Mutating a nanobody against a bacterial DUF3846 protein

Our target is a bacterial DUF3846 domain-containing protein: MARLYEPSGRDSECTPHNGKKFTLAELQALVGGYIEMVRIPGDAGKRVFFVDEEGRLKKLPPNVRASHIAGQLLVGNAVLCSPKEVD

The starting nanobody, numbered sequentially along its chain, is: QVQLQESGGGLVQPGGSLRLSCAASGRISSDASYSWFRQAPGKEREFVAVAQFNVGNTFYADSVQGRFTVSRDDAKNTVYLQMNSLKPEDTAVYYCAIRQQTRYRTSKRYWGQGTQVTVSA

Predicted complex (target, then binder):
């Protein structure tokens, strides 16, 4: 079950259009740019974050909640999902 | 191979407008990301704007937000940068660039040759 974390502190459920797997374009739309995958330490690969790969160039705001989960600084929108939910 | 050619630069007075064009040729996917950068003499190249038209993603540097707009002419494979309320600080060579992302891999950035914009009283 995938979730979108926003820098505001809001989170919401998100689902792929086909009900099974996100397309690259769907993930890009959710983060607002080209995506970068970020692994979560100690999660045994069960979940990953996707973020805007140019978030620093764009000076996007820190995402406190997503950063806490990931154990590292994430900026902008962050999508938490299983690798099995992506093409 | 992707090739880019900018045009539309010139001399304009402060407060004026220009529209830059970026004509792209070669194999370009519908999800390509188009960027504008600029470089003033003696300075590093800086980000201006980026657009990914297939999903409606756009983003502008703070210095140009509200004054510059990126758009596309689908029929001509051409991207535009509309520059309004121009300031002397906007004087630079403007470059367009393109990237593509497939299977979580982003291509190298392809650059145009640049077009000069000069904003002077």
């Amino acid at each position: 079950m995938a979730r979108l974390y926003e820098p505001s502190g809001r989170d919401s459920e998100c689902t792929p259009h086909n009900g099974k797997k996100f397309t690259l374009a769907e993930l890009q739309a959710l983060v607002g740019g080209y995506i970068e995958m970020v692994r979560i330490p100690g999660d045994a690969g069960k979940r990953v974050f996707f973020v805007d790969e140019e978030g620093r160039l764009k000076k996007l705001p820190p995402n406190v909640r997503a950063s806490h989960i990931a154990g590292q600084l994430l900026v902008g929108n962050a999508v938490l999902c299983s690798p099995k939910e992506v093409d | 191979q992707v090739q880019l050619q900018e045009s539309g630069g010139g001399l304009v007075q402060p407060g004026g407008s220009l529209r830059l064009s970026c004509a792209a040729s070669g194999r370009i996917s519908s999800d390509a990301s188009y960027s504008w950068f600029r470089q003033a003499p003696g300075k590093e190249r800086e980000f201006v704007a980026v657009a990914q038209f297939n999903v409606g993603n756009t983003f502008y540097a703070d210095s140009v937000q509200g004054r510059f707009t990126v758009s596309r002419d689908d029929a001509k494979n051409t991207v535009y940068l509309q520059m309004n309320s121009l300031k002397p600080e906007d004087t630079a060579v403007y470059y367009c660039a393109i990237r593509q992302q497939t299977r979580y891999r982003t291509s190298k950035r392809y650059w145009g040759q640049g077009t000069q914009v000069t904003v002077s009283a």

All the structures and binding effects here are computed, not measured.

1. We begin with Q52I+T102I, and predicted affinity decreases sharply. In the starting binder, Gln52 of CDR2 hydrogen-bonds to target Gln28 and rests against target Tyr34, while Thr102 of CDR3 only grazes target Leu24. The variant cannot be placed reliably on the target. A branched, nonpolar isoleucine may fit poorly at position 52, but either mutation could be responsible. The starting sequence remains our working design.

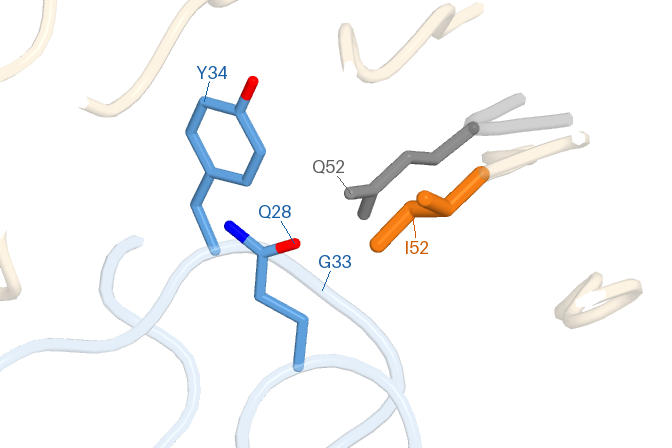
Q52I near target Gln28, Gly33 and Tyr34, with the old side chain in gray, the new one in orange and target residues in blue. Throughout, dashed lines are the polar contacts of just the one model drawn; only those that persist from model to model count as bonds in the text.

2. Q52L+Q101P is a much poorer predicted binder. Binder Gln101, in CDR3, lies against target Leu24 and Tyr34 and hydrogen-bonds to Gln28 and the Ile35 backbone, while its own backbone bonds to Tyr34. Proline has neither the side-chain amide nor a backbone NH, so it plausibly disrupts this network. Leucine also removes the amide of binder Gln52, and no credible complex emerges.

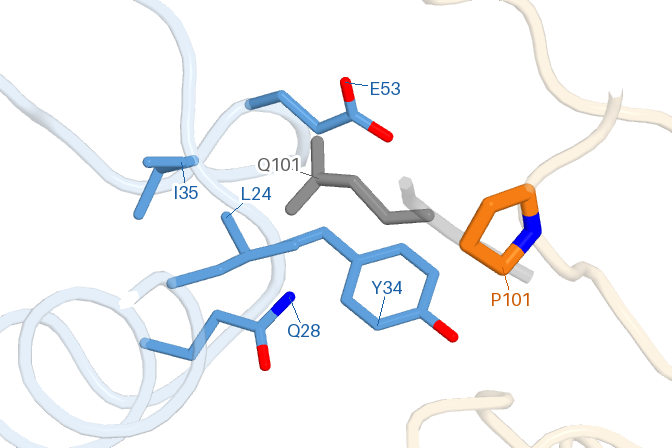
Q101P, laid onto the earlier design's pose, with target Leu24, Gln28, Tyr34 and Ile35.

3. Q101M+R109K is expected to reduce affinity greatly. Methionine is about the size of glutamine but cannot replace the side-chain hydrogen bonds of binder Gln101. Arg109, also in CDR3, forms a salt bridge with target Glu54, and lysine keeps the charge but gives up the broad guanidinium group. Either loss could matter, though the variant's binding geometry is too uncertain to inspect.

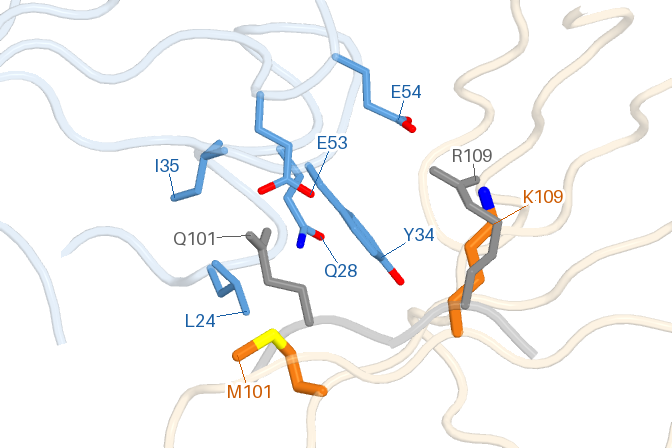
Q101M+R109K, superimposed on the earlier design's pose, with target Gln28, Tyr34, Ile35 and Glu54.

4. With F59I+Q100W, predicted affinity decreases steeply. Phe59, in the binder's CDR2, leans on target Lys58 and Leu60, whereas the smaller isoleucine only brushes Leu60. In CDR3, position 100 has marginal contact with target Tyr34 as either glutamine or tryptophan. Losing the Lys58 contact is a likely cost, although the bulky tryptophan could also disturb its own loop.

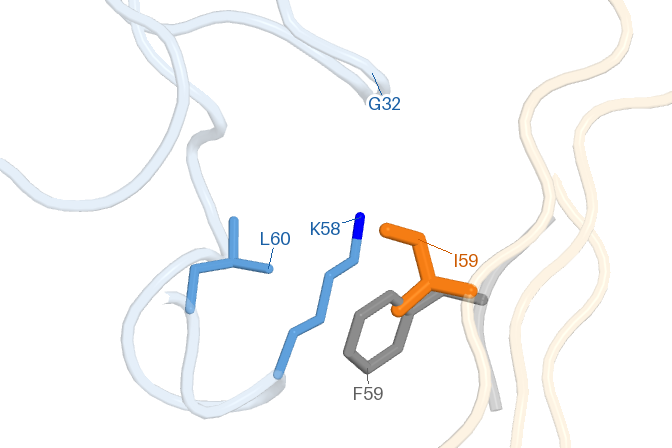
F59I beside target Gly32, Lys58 and Leu60.

5. N57T+T106R gives a far poorer predicted binder. Asn57 of CDR2 sits against target Gly32 and hydrogen-bonds to the backbone of target Gln28. Thr106 of CDR3 contacts target Tyr34 and Glu53, hydrogen-bonding to the latter. The variant has no dependable placement, so we can only infer that threonine lacks the reach of asparagine, or that arginine is too large here despite the nearby negative charge.

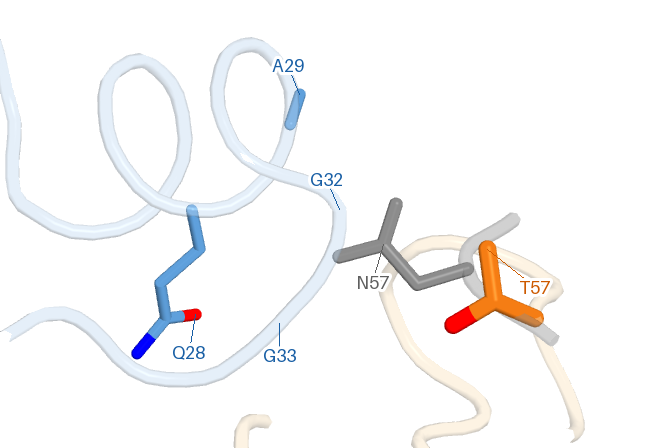
N57T alongside target Gln28, Ala29, Gly32 and Gly33.

6. With N54H+F59H, predicted affinity increases. In CDR2, Asn54 scarcely reaches target Ala25, but His54 hydrogen-bonds to target Gln28. Binder His59 gives up target Leu60, keeps the Lys58 packing and adds a hydrogen bond to that lysine's backbone. Meanwhile, binder Gln52 loses its bond to Gln28 and settles against target Gly33, and binder Tyr104 picks up target Leu27. Histidine offers a flat ring that can also hydrogen-bond, which may suit both sites, though we cannot divide the credit. This variant becomes the working design.

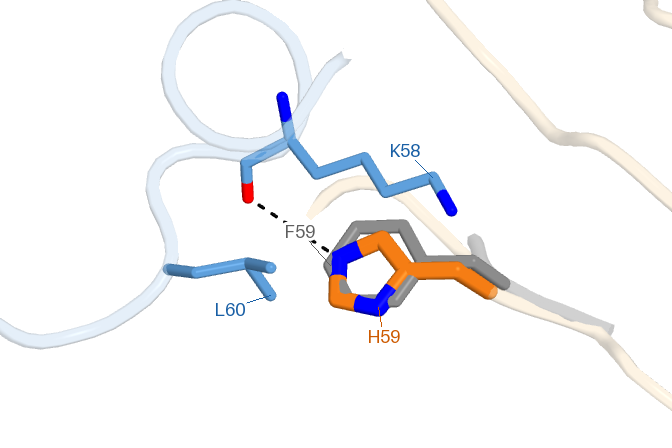
F59H next to target Lys58 and Leu60.

7. V55I+Q101I is expected to reduce affinity substantially. Val55 of CDR2 lies on Ala25 and Ala29 of a target helix, and isoleucine enlarges it by just one carbon. At binder position 101, isoleucine removes the amide that bonds to target Gln28 and Ile35. That looks the more disruptive mutation, but with no trustworthy model of the complex, it is only a suspicion.

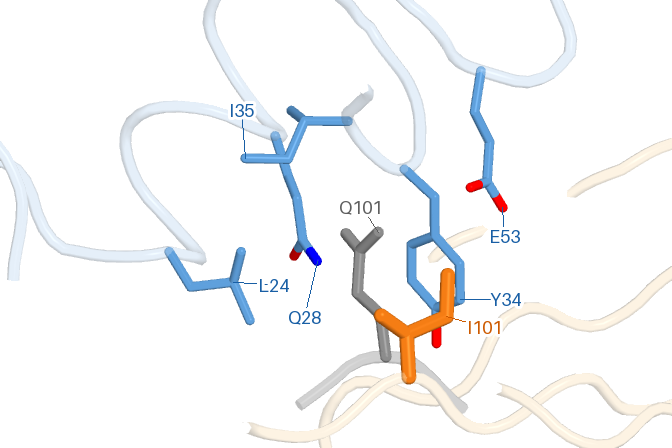
Q101I, laid onto the earlier design's pose, among target Leu24, Gln28, Tyr34 and Ile35.

8. A32V+H54F is a poorer predicted binder. Position 32, in CDR1, only skims target Tyr34 before and after. Phenylalanine at binder position 54 keeps a ring but loses the hydrogen bond to target Gln28, leaving a faint contact with Ala25. Binder Gln52 regains its bond to Gln28, while binder Tyr104 loses target Phe50. This suggests that the ring nitrogens of His54 are useful, although the valine may share the blame.

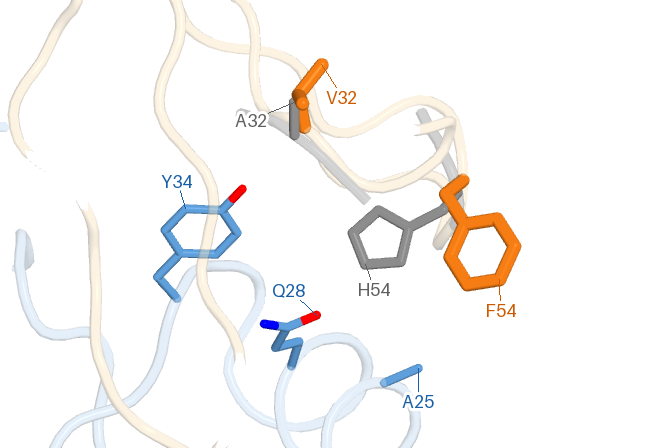
A32V+H54F with target Ala25, Gln28 and Tyr34.

9. For Q52N+T102V, predicted affinity decreases by a wide margin. Binder Gln52 now rests on target Gly33 and Tyr34, and asparagine, one carbon shorter, may fail to reach them. Valine preserves the shape of binder Thr102, at the edge of target Leu24, but drops its hydroxyl. No reliable bound arrangement is found to tell these effects apart.

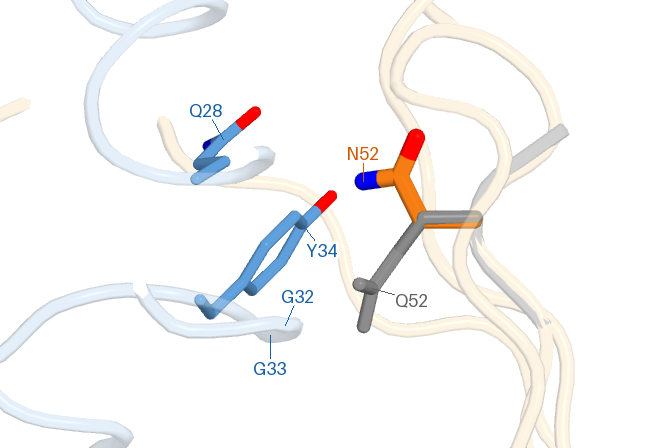
Q52N, overlaid on the earlier design's pose, near target Gln28, Gly32, Gly33 and Tyr34.

10. R99W+R103Y is expected to reduce affinity severely. Arg99 of CDR3 forms salt bridges with target Glu53 and Glu54 and makes a backbone hydrogen bond to Tyr34, whereas binder Arg103 hardly meets target Leu24. The variant cannot be positioned with confidence. It strips positive charge from a loop facing an acidic patch, and the salt bridges of Arg99 seem the likeliest loss to matter.

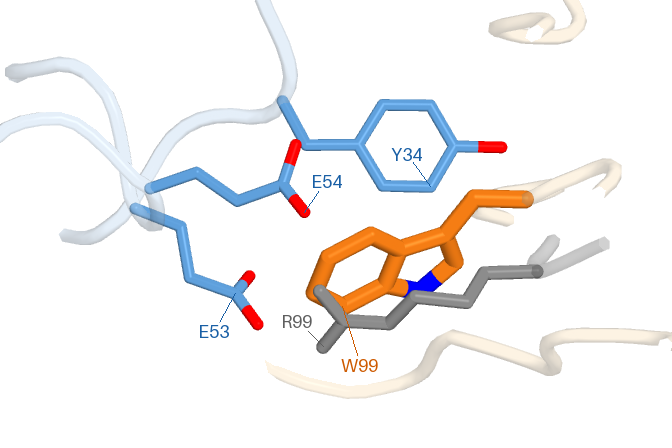
R99W facing target Tyr34, Glu53 and Glu54.

11. V55I+R109E is a much poorer predicted binder. Isoleucine again adds a little bulk where binder Val55 meets target Ala25 and Ala29. Glutamate reverses the charge of binder Arg109, the partner of target Glu54. Repulsion is a reasonable explanation, although there is no convincing structure to confirm it.

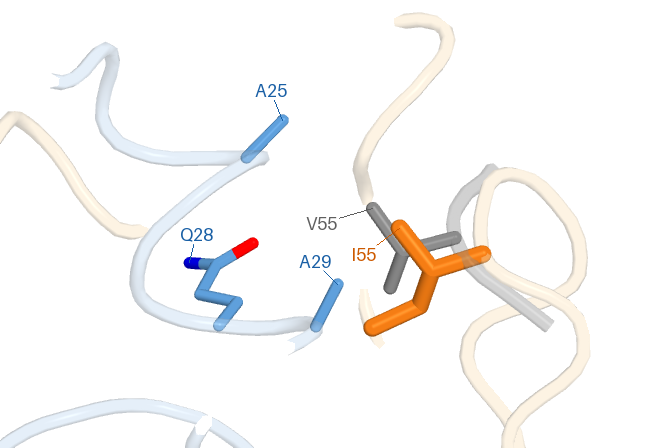
V55I beside target Ala25, Gln28 and Ala29.

12. Q52Y+T106V is expected to enhance affinity. Binder Tyr52 keeps the contacts with target Gly33 and Tyr34 and extends to Lys58, both packing against it and hydrogen-bonding to it. A long aromatic side chain with a polar tip may supply what isoleucine, leucine and asparagine cannot. Binder Val106 still fits against target Tyr34 and Glu53, without threonine's hydrogen bond.

The binder's other residues adjust as well. Asn57 moves its hydrogen bond from the backbone of target Gln28 to that of Gly32, and Arg99 gains packing with target Glu54. Tyr104 exchanges target Leu24 for Val86, and Gln101 loses its backbone bond to target Tyr34. Neither mutation is tested alone, and both enter the working design.

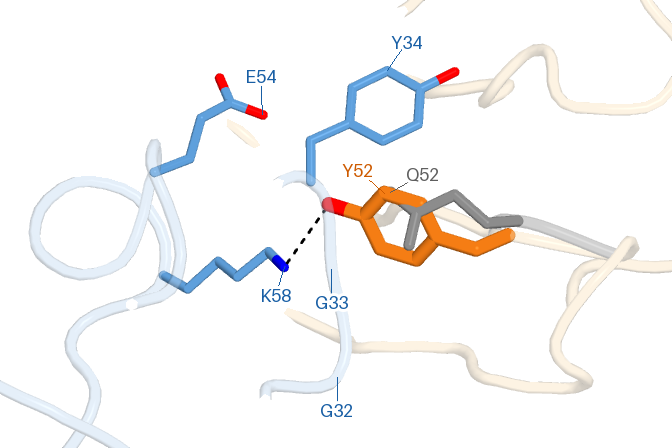
Q52Y among target Gly33, Tyr34, Glu54 and Lys58.

13. With N57L+Q101Y, predicted affinity decreases greatly. Leucine cannot reproduce the hydrogen bond from binder Asn57 to the target Gly32 backbone. Tyrosine puts a large ring where binder Gln101 fits against target Leu24 and Tyr34 and bonds to Gln28 and Ile35. The complex is left poorly defined, perhaps through lost hydrogen bonds, crowding or both.

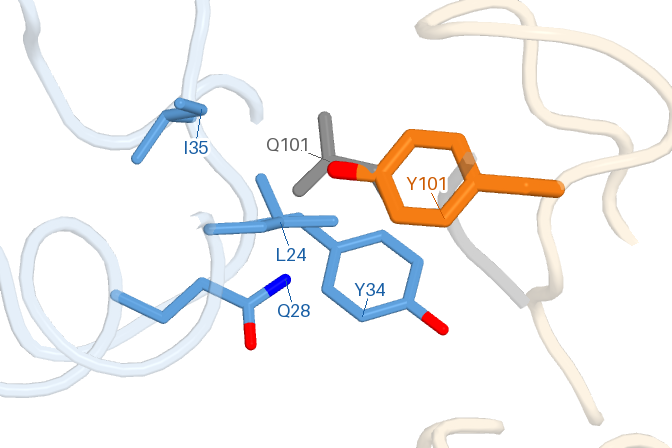
Q101Y with target Leu24, Gln28, Tyr34 and Ile35.

14. N57L+V106F makes a far poorer predicted binder. Binder Leu57 still touches target Gly32 but has no hydrogen bond to it, and binder Phe106 meets target Tyr34 and Glu53 as valine does. Elsewhere, binder Tyr52, Val55 and Arg99 lose packing with target Lys58, Ala29 and Glu54, respectively. The missing bond or the larger ring may be loosening the wider interface.

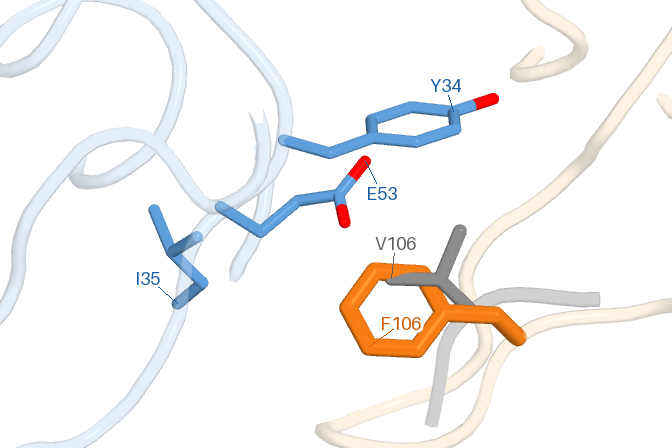
V106F near target Tyr34, Ile35 and Glu53.

15. Y52M+R109G is expected to reduce affinity sharply. Methionine lacks the ring and hydroxyl with which binder Tyr52 spans target Gly33, Tyr34 and Lys58. Glycine removes the salt bridge to target Glu54 and may make CDR3 more flexible. Either could explain why the variant finds no well-defined position on the target.

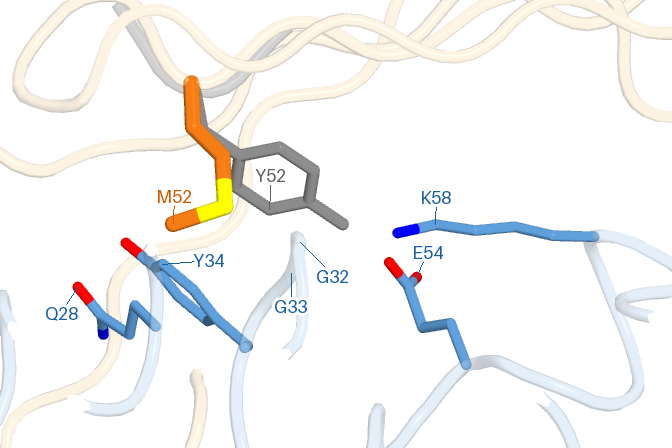
Y52M alongside target Gly33, Tyr34, Glu54 and Lys58.

16. A32M+V55I is a better predicted binder. Binder Met32, like alanine, only grazes target Tyr34, so its contacts explain little. Where binder Val55 covers target Ala25 and Ala29, Ile55 covers Gln28, Ala29 and Gly32, and the extra carbon may fit the end of this helix more snugly. We cannot credit isoleucine alone, but the result suggests that its partner mutations drive the losses in variants 7 and 11. Both mutations join the working design.

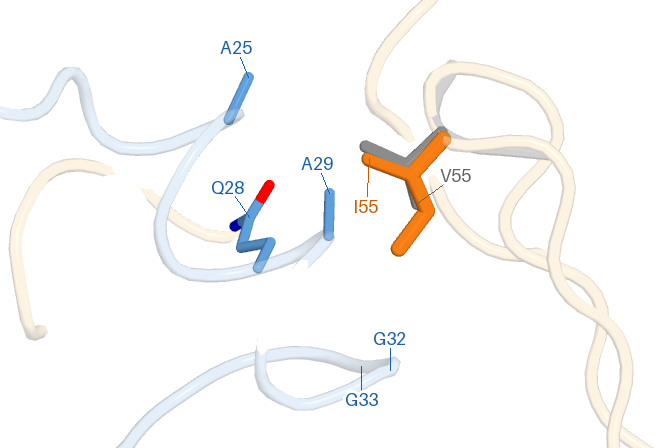
V55I with target Ala25, Gln28, Ala29 and Gly32.

The best design overall therefore carries A32M+Q52Y+N54H+V55I+F59H+T106V. It is a far better predicted binder than the start, and its interface is modelled with confidence. Its sequence is: QVQLQESGGGLVQPGGSLRLSCAASGRISSDMSYSWFRQAPGKEREFVAVAYFHIGNTHYADSVQGRFTVSRDDAKNTVYLQMNSLKPEDTAVYYCAIRQQTRYRVSKRYWGQGTQVTVSA

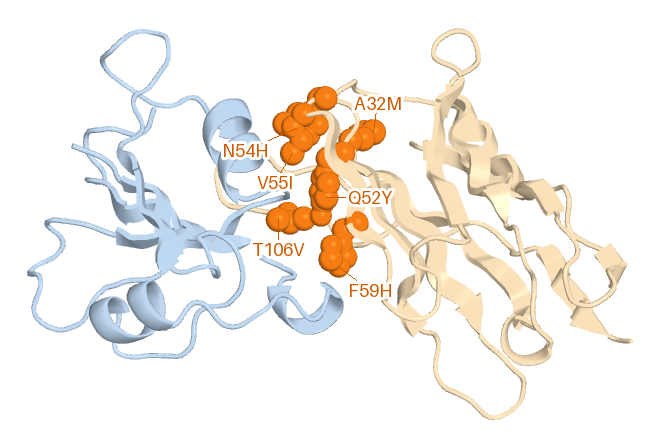
The whole final complex, with the target in pale blue, the binder in pale orange and the side chains that differ from the start as orange spheres.

So what does this target want? The predictions favor a binder that surrounds target Tyr34, using backbone hydrogen bonds from Asp31, Ser33 and Arg99 and packing from Ser33, Tyr52, Gln101 and Val106. Aromatic side chains cover the target's hydrophobic spots, with framework Phe37 and Phe47 on target Leu57, and CDR3 Tyr104 on target Ile35, Met37, Phe50 and Val86. These aromatics are never mutated, so their value is inferred from the structure alone.

In CDR2, the predictions favor side chains that hydrogen-bond to the target's helices and the adjoining loop: Tyr52 and His59 toward target Lys58, His54 toward target Gln28, and Asn57 toward the target Gly32 backbone, with a nonpolar Ile55 alongside. In CDR3, they favor arginines at 99 and 109 opposite the acidic patch of target Glu53 and Glu54, a glutamine amide at 101, and a compact side chain at 106.

Because the mutations all come in pairs, advice on any one position is an inference. With that caution, the predictions argue against replacing binder Gln101 or Asn57, putting aliphatic or short side chains at 52, adding bulk at 106, or giving up Arg99 or Arg109, even for a lysine at 109.